# Substitutions in a minibinder against a fatty acid-binding protein-like target

The target is a fatty acid-binding protein-like sequence from Galleriinae.

Target: MDQYLGKKYKLKCSENLDEFLKSLGIGFLSRKAAAAVSPVCELTRDEDGTYTYIFSTPIRTLKYVFKLGEEVILERADGAKMKSTFTIEGDDFVQIEVHENGKVSKHVRSFSEDKLVVVSTIEGWDGKAIRTYDRVY

Starting binder: SNPHERMMERLLRIVIRMAEDKVAELKAEGATEEEAGYAMEDLIEEIKELAKENGVTEEEKDLIIEVFIPEFLRLMGKKNVFF

Folding the sequences together gives this model.
């Protein structure tokens, strides 16, 4: 994982994201807005072991700040609160989210030199969403 | 500012006005969230064509869309979304 810290990846395509967000309870207008956005993602770590996962567009930035294995309350981009626990397994960056409605979702973010692939699942839906990001050099 | 910067400033003003005018129309009609979503999607396609006609870069197109979307959502009373 350390070799990918500070590298930036821009969203290029998505599969089944609308159904994932619908299962999460996101409204139609907000899902259409999400489909039109191509954020840049980056994972960093500071000297004390605190990680920051950064989503950015030209004018907006969202940051998740956490320590591995420690539950943290985060605010989603839509303002809803969720509990998250983050772990790292090789080059996979895993997030477990517990939402206000009690549903649990999971994101497996697989880093490589040229791509970031994010596979998202949620309780009550038998599919998976796949977001593919290309490295920004 | 140079002509390219003036063009970009004009495009940004246009897309903000597009959001304002469309949302006012949707509210006056009592539009549903679904109707608003389709209207926003149609405007995004128009914005892409406008960007193409003005020869902007891919990054400049992303900026224009990123100014439009949060403004449209704000006017509709929705929070911004990243996913």
């Amino acid at each position: 994982m350390d070799q990918y810290l500070g590298k930036k990846y821009k969203l290029k395509c998505s599969e089944n994201l609308d159904e994932f967000l619908k299962s999460l309870g996101i409204g139609f207008l907000s899902r259409k807005a999400a489909a039109a956005v191509s954020p840049v993602c980056e994972l960093t770590r500071d000297e004390d072991g605190t990680y920051t996962y950064i989503f950015s567009t030209p004018i907006r930035t969202l940051k998740y700040v956490f320590k591995l294995g420690e539950e943290v309350i985060l605010e989603r981009a839509d303002g809803a609160k969720m509990k998250s626990t983050f772990t790292i397994e090789g080059d996979d960056f895993v997030q477990i989210e517990v939402h206000e409605n009690g549903k649990v979702s999971k994101h497996v973010r697989s880093f490589s030199e040229d791509k970031l692939v994010v596979v998202s699942t949620i309780e009550g839906w038998d599919g998976k969403a796949i977001r593919t990001y290309d490295r920004v050099y | 500012s140079n002509p390219h910067e003036r063009m970009m400033e004009r495009l940004l003003r246009i897309v903000i006005r597009m959001a304002e005018d469309k949302v006012a129309e949707l509210k006056a009609e009592g539009a549903t969230e679904e109707e608003a979503g389709y209207a926003m999607e149609d405007l995004i396609e128009e914005i892409k064509e406008l960007a193409k006609e003005n020869g902007v870069t891919e990054e400049e197109k992303d900026l224009i869309i990123e100014v439009f979307i949060p403004e449209f959502l704000r006017l509709m009373g929705k929070k911004n979304v990243f996913f």

All structures and outcomes here are computed, and none has been confirmed by experiment.

## E33→Q/E41→F

With the starting binder as the baseline, what happens when helix 2 loses two charges?

Prediction: The modelled interface deteriorates sharply. Q33 adds hydrogen bonds to the backbone of target F28 and L29, while F41 still touches target K32 but cannot keep E41's salt bridge. Losing that pairing may outweigh the new bonds, though neither substitution is isolated.

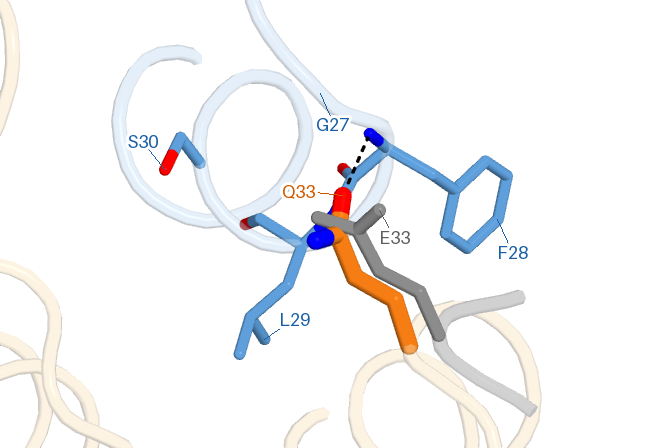
E33→Q beside target G27, F28 and L29, with the old side chain gray, the new one orange and target residues blue. Dashes in these pictures mark polar contacts in a single prediction; the text counts only contacts that most of the models share.

## E33→D/E66→I

What if one glutamate is shortened and another, in helix 3, becomes hydrophobic?

Prediction: This mutant is expected to be a much weaker binder. In the baseline, E33 rests against target G27 and L29, and E66 against target T57 and P58. The mutant cannot be placed reliably, so the cause is unclear.

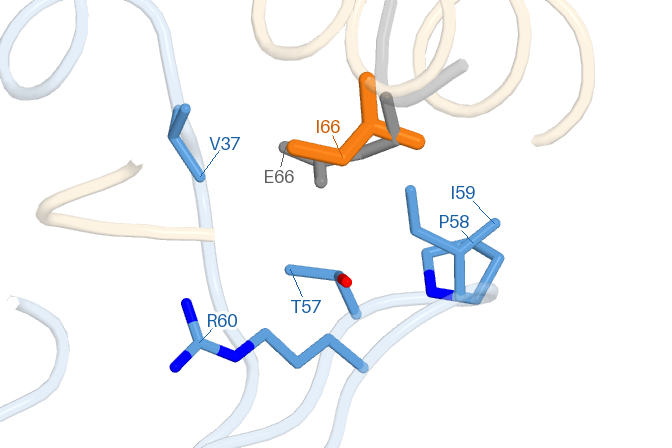
E66→I near target T57, P58 and R60.

## I44→F

How does an aromatic ring fare at this helix 2 position?

Prediction: Predicted affinity is lower. I44 only grazes target A36, whereas F44 packs against it. The added contact does not explain the loss.

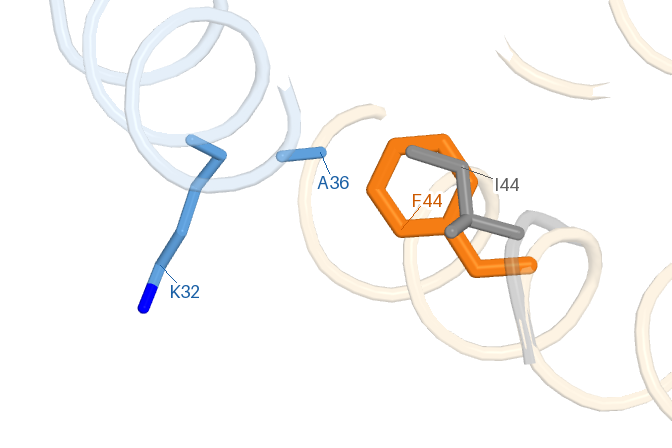
I44→F near target K32 and A36.

## E41→D/E66→R

What follows from shortening one acid and reversing another's charge?

Prediction: The result is a large predicted loss, with no dependable binding mode. Aspartate may fall short of target K32, and arginine brings positive charge toward target K10 and R60. Either could contribute.

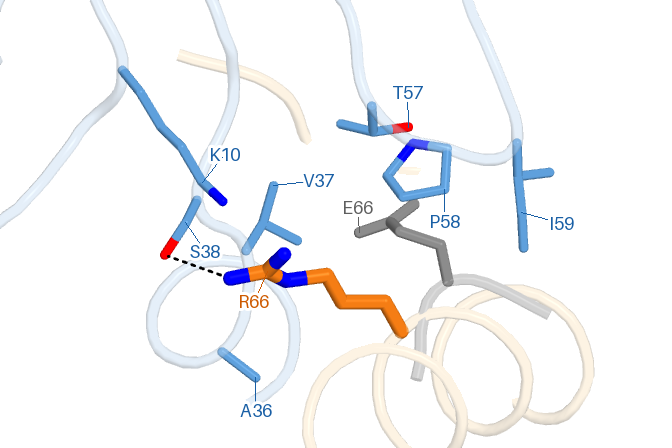
E66→R near target K10, T57 and P58.

## E66→K/K79→G

What about lysine in helix 3 with glycine in the C-terminal tail?

Prediction: The pair is computed to be strongly unfavorable, and its placement is uncertain. Glycine removes the side chain that lies against target D78 and may loosen the tail, while K66 could be repelled by target R60.

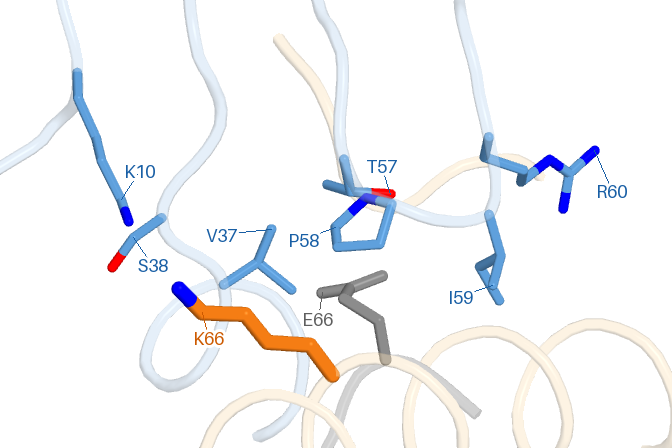
E66→K near target K10, P58 and R60.

## E33→L/A36→S/E66→N

How do these substitutions across helices 2 and 3 combine?

Prediction: The modelled interface deteriorates badly, leaving no trustworthy arrangement. Binder A36 scarcely reaches target L29 in the baseline. Leucine at 33 cannot hydrogen-bond to the nearby target backbone, a possible cost that cannot be separated from the other substitutions.

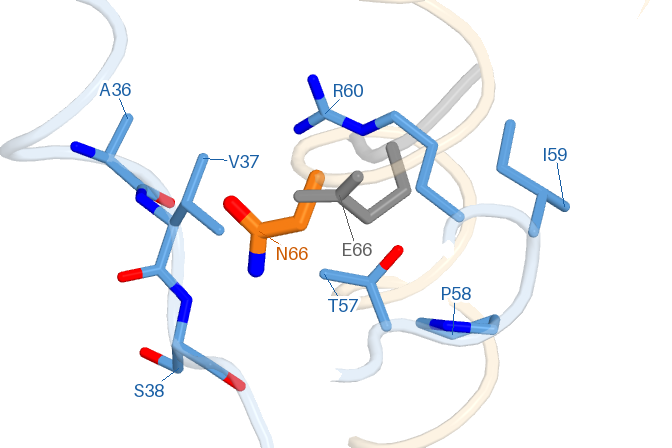
E66→N, overlaid on the earlier design's pose, near target T57, P58 and R60.

## M40→F

What does exchanging methionine for phenylalanine do in helix 2?

Prediction: This mutant is expected to be a stronger binder and becomes the baseline. F40 keeps methionine's contacts with target L29, K32 and A33 and also reaches target A36. The rigid ring probably covers this largely nonpolar helical surface better, since the small alanines leave room. Binder E33 also gains a hydrogen bond to the target F28 backbone, although binder I69 loses touch with target A33.

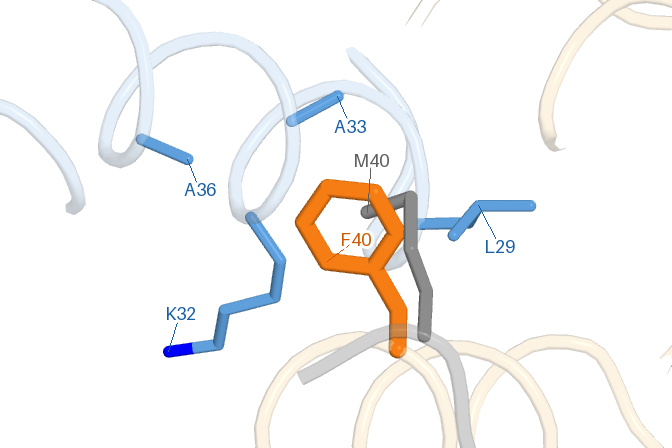
M40→F beside target L29, K32, A33 and A36.

## E34→K/F40→D/K79→Y

What happens when both helix 2 and the tail change chemistry?

Prediction: Predicted affinity is far lower, and no convincing complex forms. The baseline's E34 and K79 touch target F28 and D78, respectively. Replacing F40's ring with a charge that is costly to bury is a plausible, though unisolated, cause.

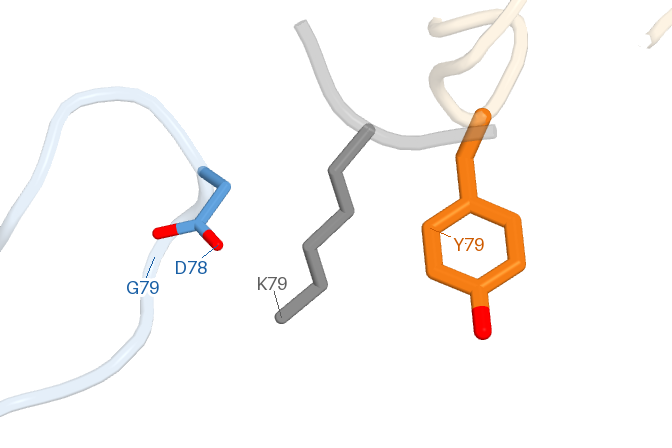
K79→Y, overlaid on the earlier design's pose, near target D78 and G79.

## E33→F/E41→R/L63→F

How do larger side chains fare on helices 2 and 3?

Prediction: They bring a large predicted loss. F33 gives up the hydrogen bonds to the backbone of target F28 and L29, and R41 makes no consistent contact where E41 paired with target K32. F63 extends from target P58 to I59, apparently too little to repay the lost polar interactions.

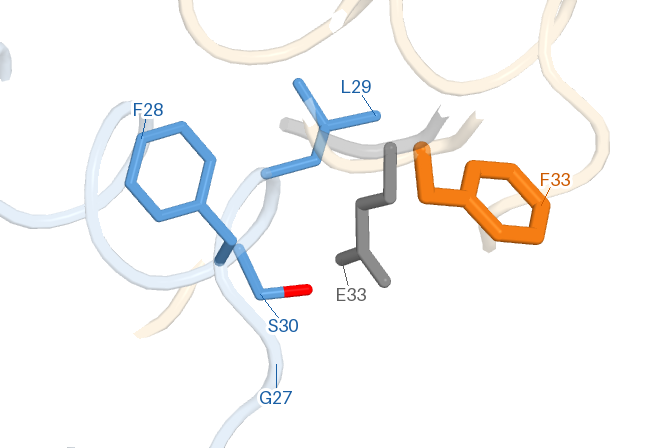
E33→F beside target G27, F28 and L29.

## E66→N/N80→L

What results from an amide in helix 3 and leucine in the tail?

Prediction: The modelled interface improves, making this mutant the baseline. L80 keeps the backbone hydrogen bond to target D78 and adds nonpolar packing against target A33 and V37. N66 touches only target P58, surrendering E66's hydrogen bond to target T57 and salt bridge with target R60. Leucine's burial may compensate, but the gain belongs to the pair.

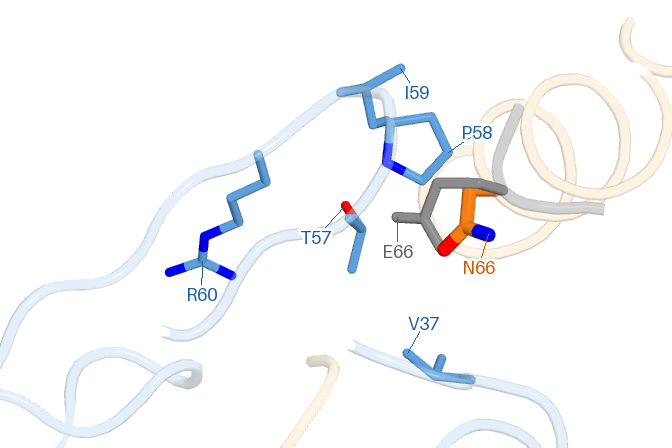
E66→N near target T57, P58 and R60.

## Y38→K

What is the effect of lysine in place of this helix 2 tyrosine?

Prediction: The substitution is computed to be highly unfavorable, and the binder's position becomes uncertain. Y38 lies against target F28, and a flexible, charged chain probably cannot replace that aromatic packing.

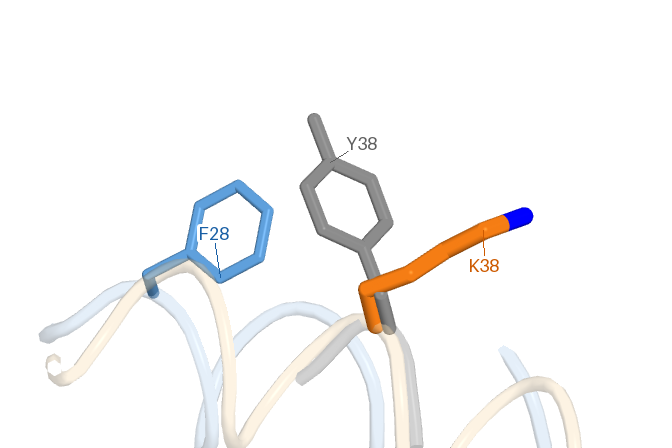
Y38→K, overlaid on the earlier design's pose, beside target F28.

## L73→A

What happens when a helix 3 leucine is trimmed?

Prediction: Predicted affinity drops steeply. L73 packs against target L29 and A33, but alanine holds neither. Binder L80 also loses target V37, and binder E33 its hydrogen bond to target L29, suggesting that the leucine supports the surrounding interface.

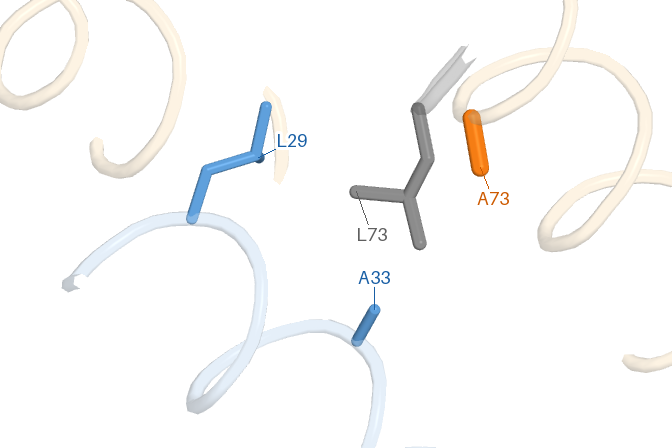
L73→A beside target L29 and A33.

## F40→E

How does glutamate compare with phenylalanine in helix 2?

Prediction: The mutant is expected to be a far weaker binder, with no reliable placement. Target K32 could offer a charge partner, but target L29, A33 and A36 make the site mostly nonpolar. This lone substitution supports the inference that position 40 needs a hydrophobic side chain.

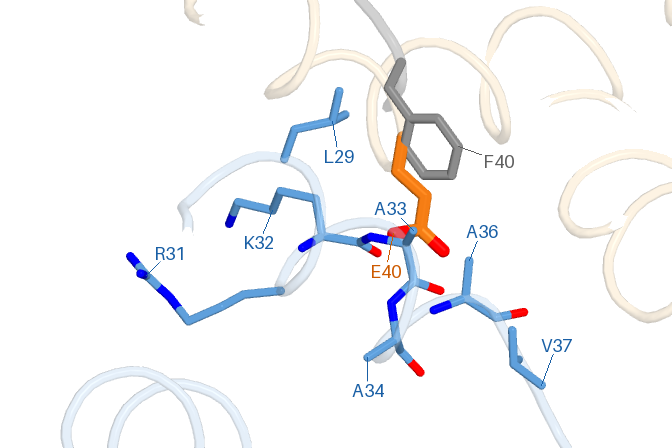
F40→E, overlaid on the earlier design's pose, near target L29, K32, A33 and A36.

## E33→D/F82→I/F83→I

What comes of a shorter acid in helix 2 and two isoleucines ending the tail?

Prediction: The combination yields a predicted gain and becomes the baseline. D33 packs less but retains the hydrogen bonds to the backbone of target F28 and L29. I82 keeps target F55 and A77 while losing target L62. I83 keeps target F20, L21 and its backbone hydrogen bond to target R131, but leaves target L24, R76, E97, H99 and H107. Smaller side chains may fit this pocket more comfortably, though the contacts alone do not explain the gain.

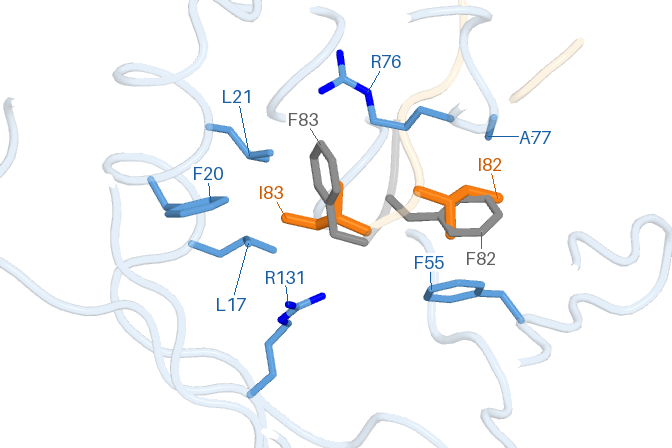
F82→I/F83→I among target F20, L21, F55, A77 and R131.

## E41→Y/L73→M/V81→T

What do these substitutions in helix 2, helix 3 and the tail produce?

Prediction: The modelled interface deteriorates severely, and no clear binding mode emerges. Tyrosine removes the acid beside target K32, methionine alters the shape against target L29 and A33, and threonine puts a hydroxyl where V81 meets target I26. Any could be responsible.

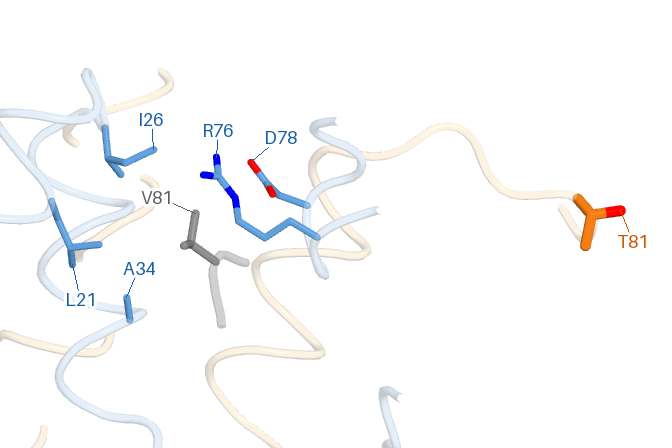
V81→T, overlaid on the earlier design's pose, near target I26 and D78.

## A36→N/F40→N/L80→S

How do neutral polar residues fare in helix 2 and the tail?

Prediction: Predicted affinity is much lower, and the complex is poorly defined. Binder A36 makes only marginal contact, but F40 and L80 both cover target A33 and its neighbors. Making both polar probably strips away that hydrophobic packing.

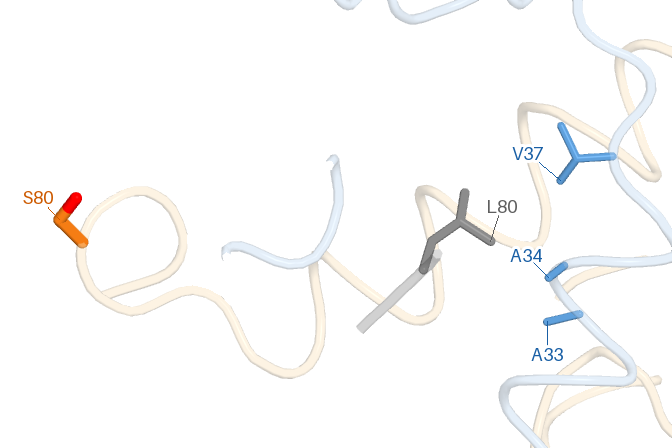
L80→S, overlaid on the earlier design's pose, near target A33, A34 and V37.

## What the predictions favor

The best design carries E33→D/M40→F/E66→N/N80→L/F82→I/F83→I and is expected to be a much stronger binder than the start.

Final binder: SNPHERMMERLLRIVIRMAEDKVAELKAEGATDEEAGYAFEDLIEEIKELAKENGVTEEEKDLIINVFIPEFLRLMGKKLVII

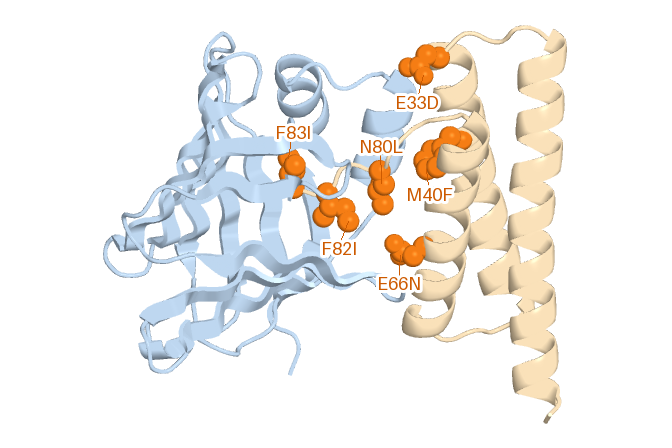
The final complex, with the target pale blue, the binder pale orange and side chains differing from the start as orange spheres.

The predictions favor hydrophobic coverage of the target helix spanning F28 to A36. Single substitutions support an aromatic at binder position 38, phenylalanine at 40 and leucine at 73. Combined substitutions more tentatively support leucine at 80 and isoleucines at 82 and 83.

Among the binder's polar positions, the preferred pattern is an acid at 33 accepting target backbone hydrogen bonds and glutamate at 41 beside target K32. Asparagine can serve at 66, at least alongside L80.

The computed losses argue against charge at binder positions 38 and 40, alanine at 73 and phenylalanine at 44, and less directly against basic residues at 41 or 66.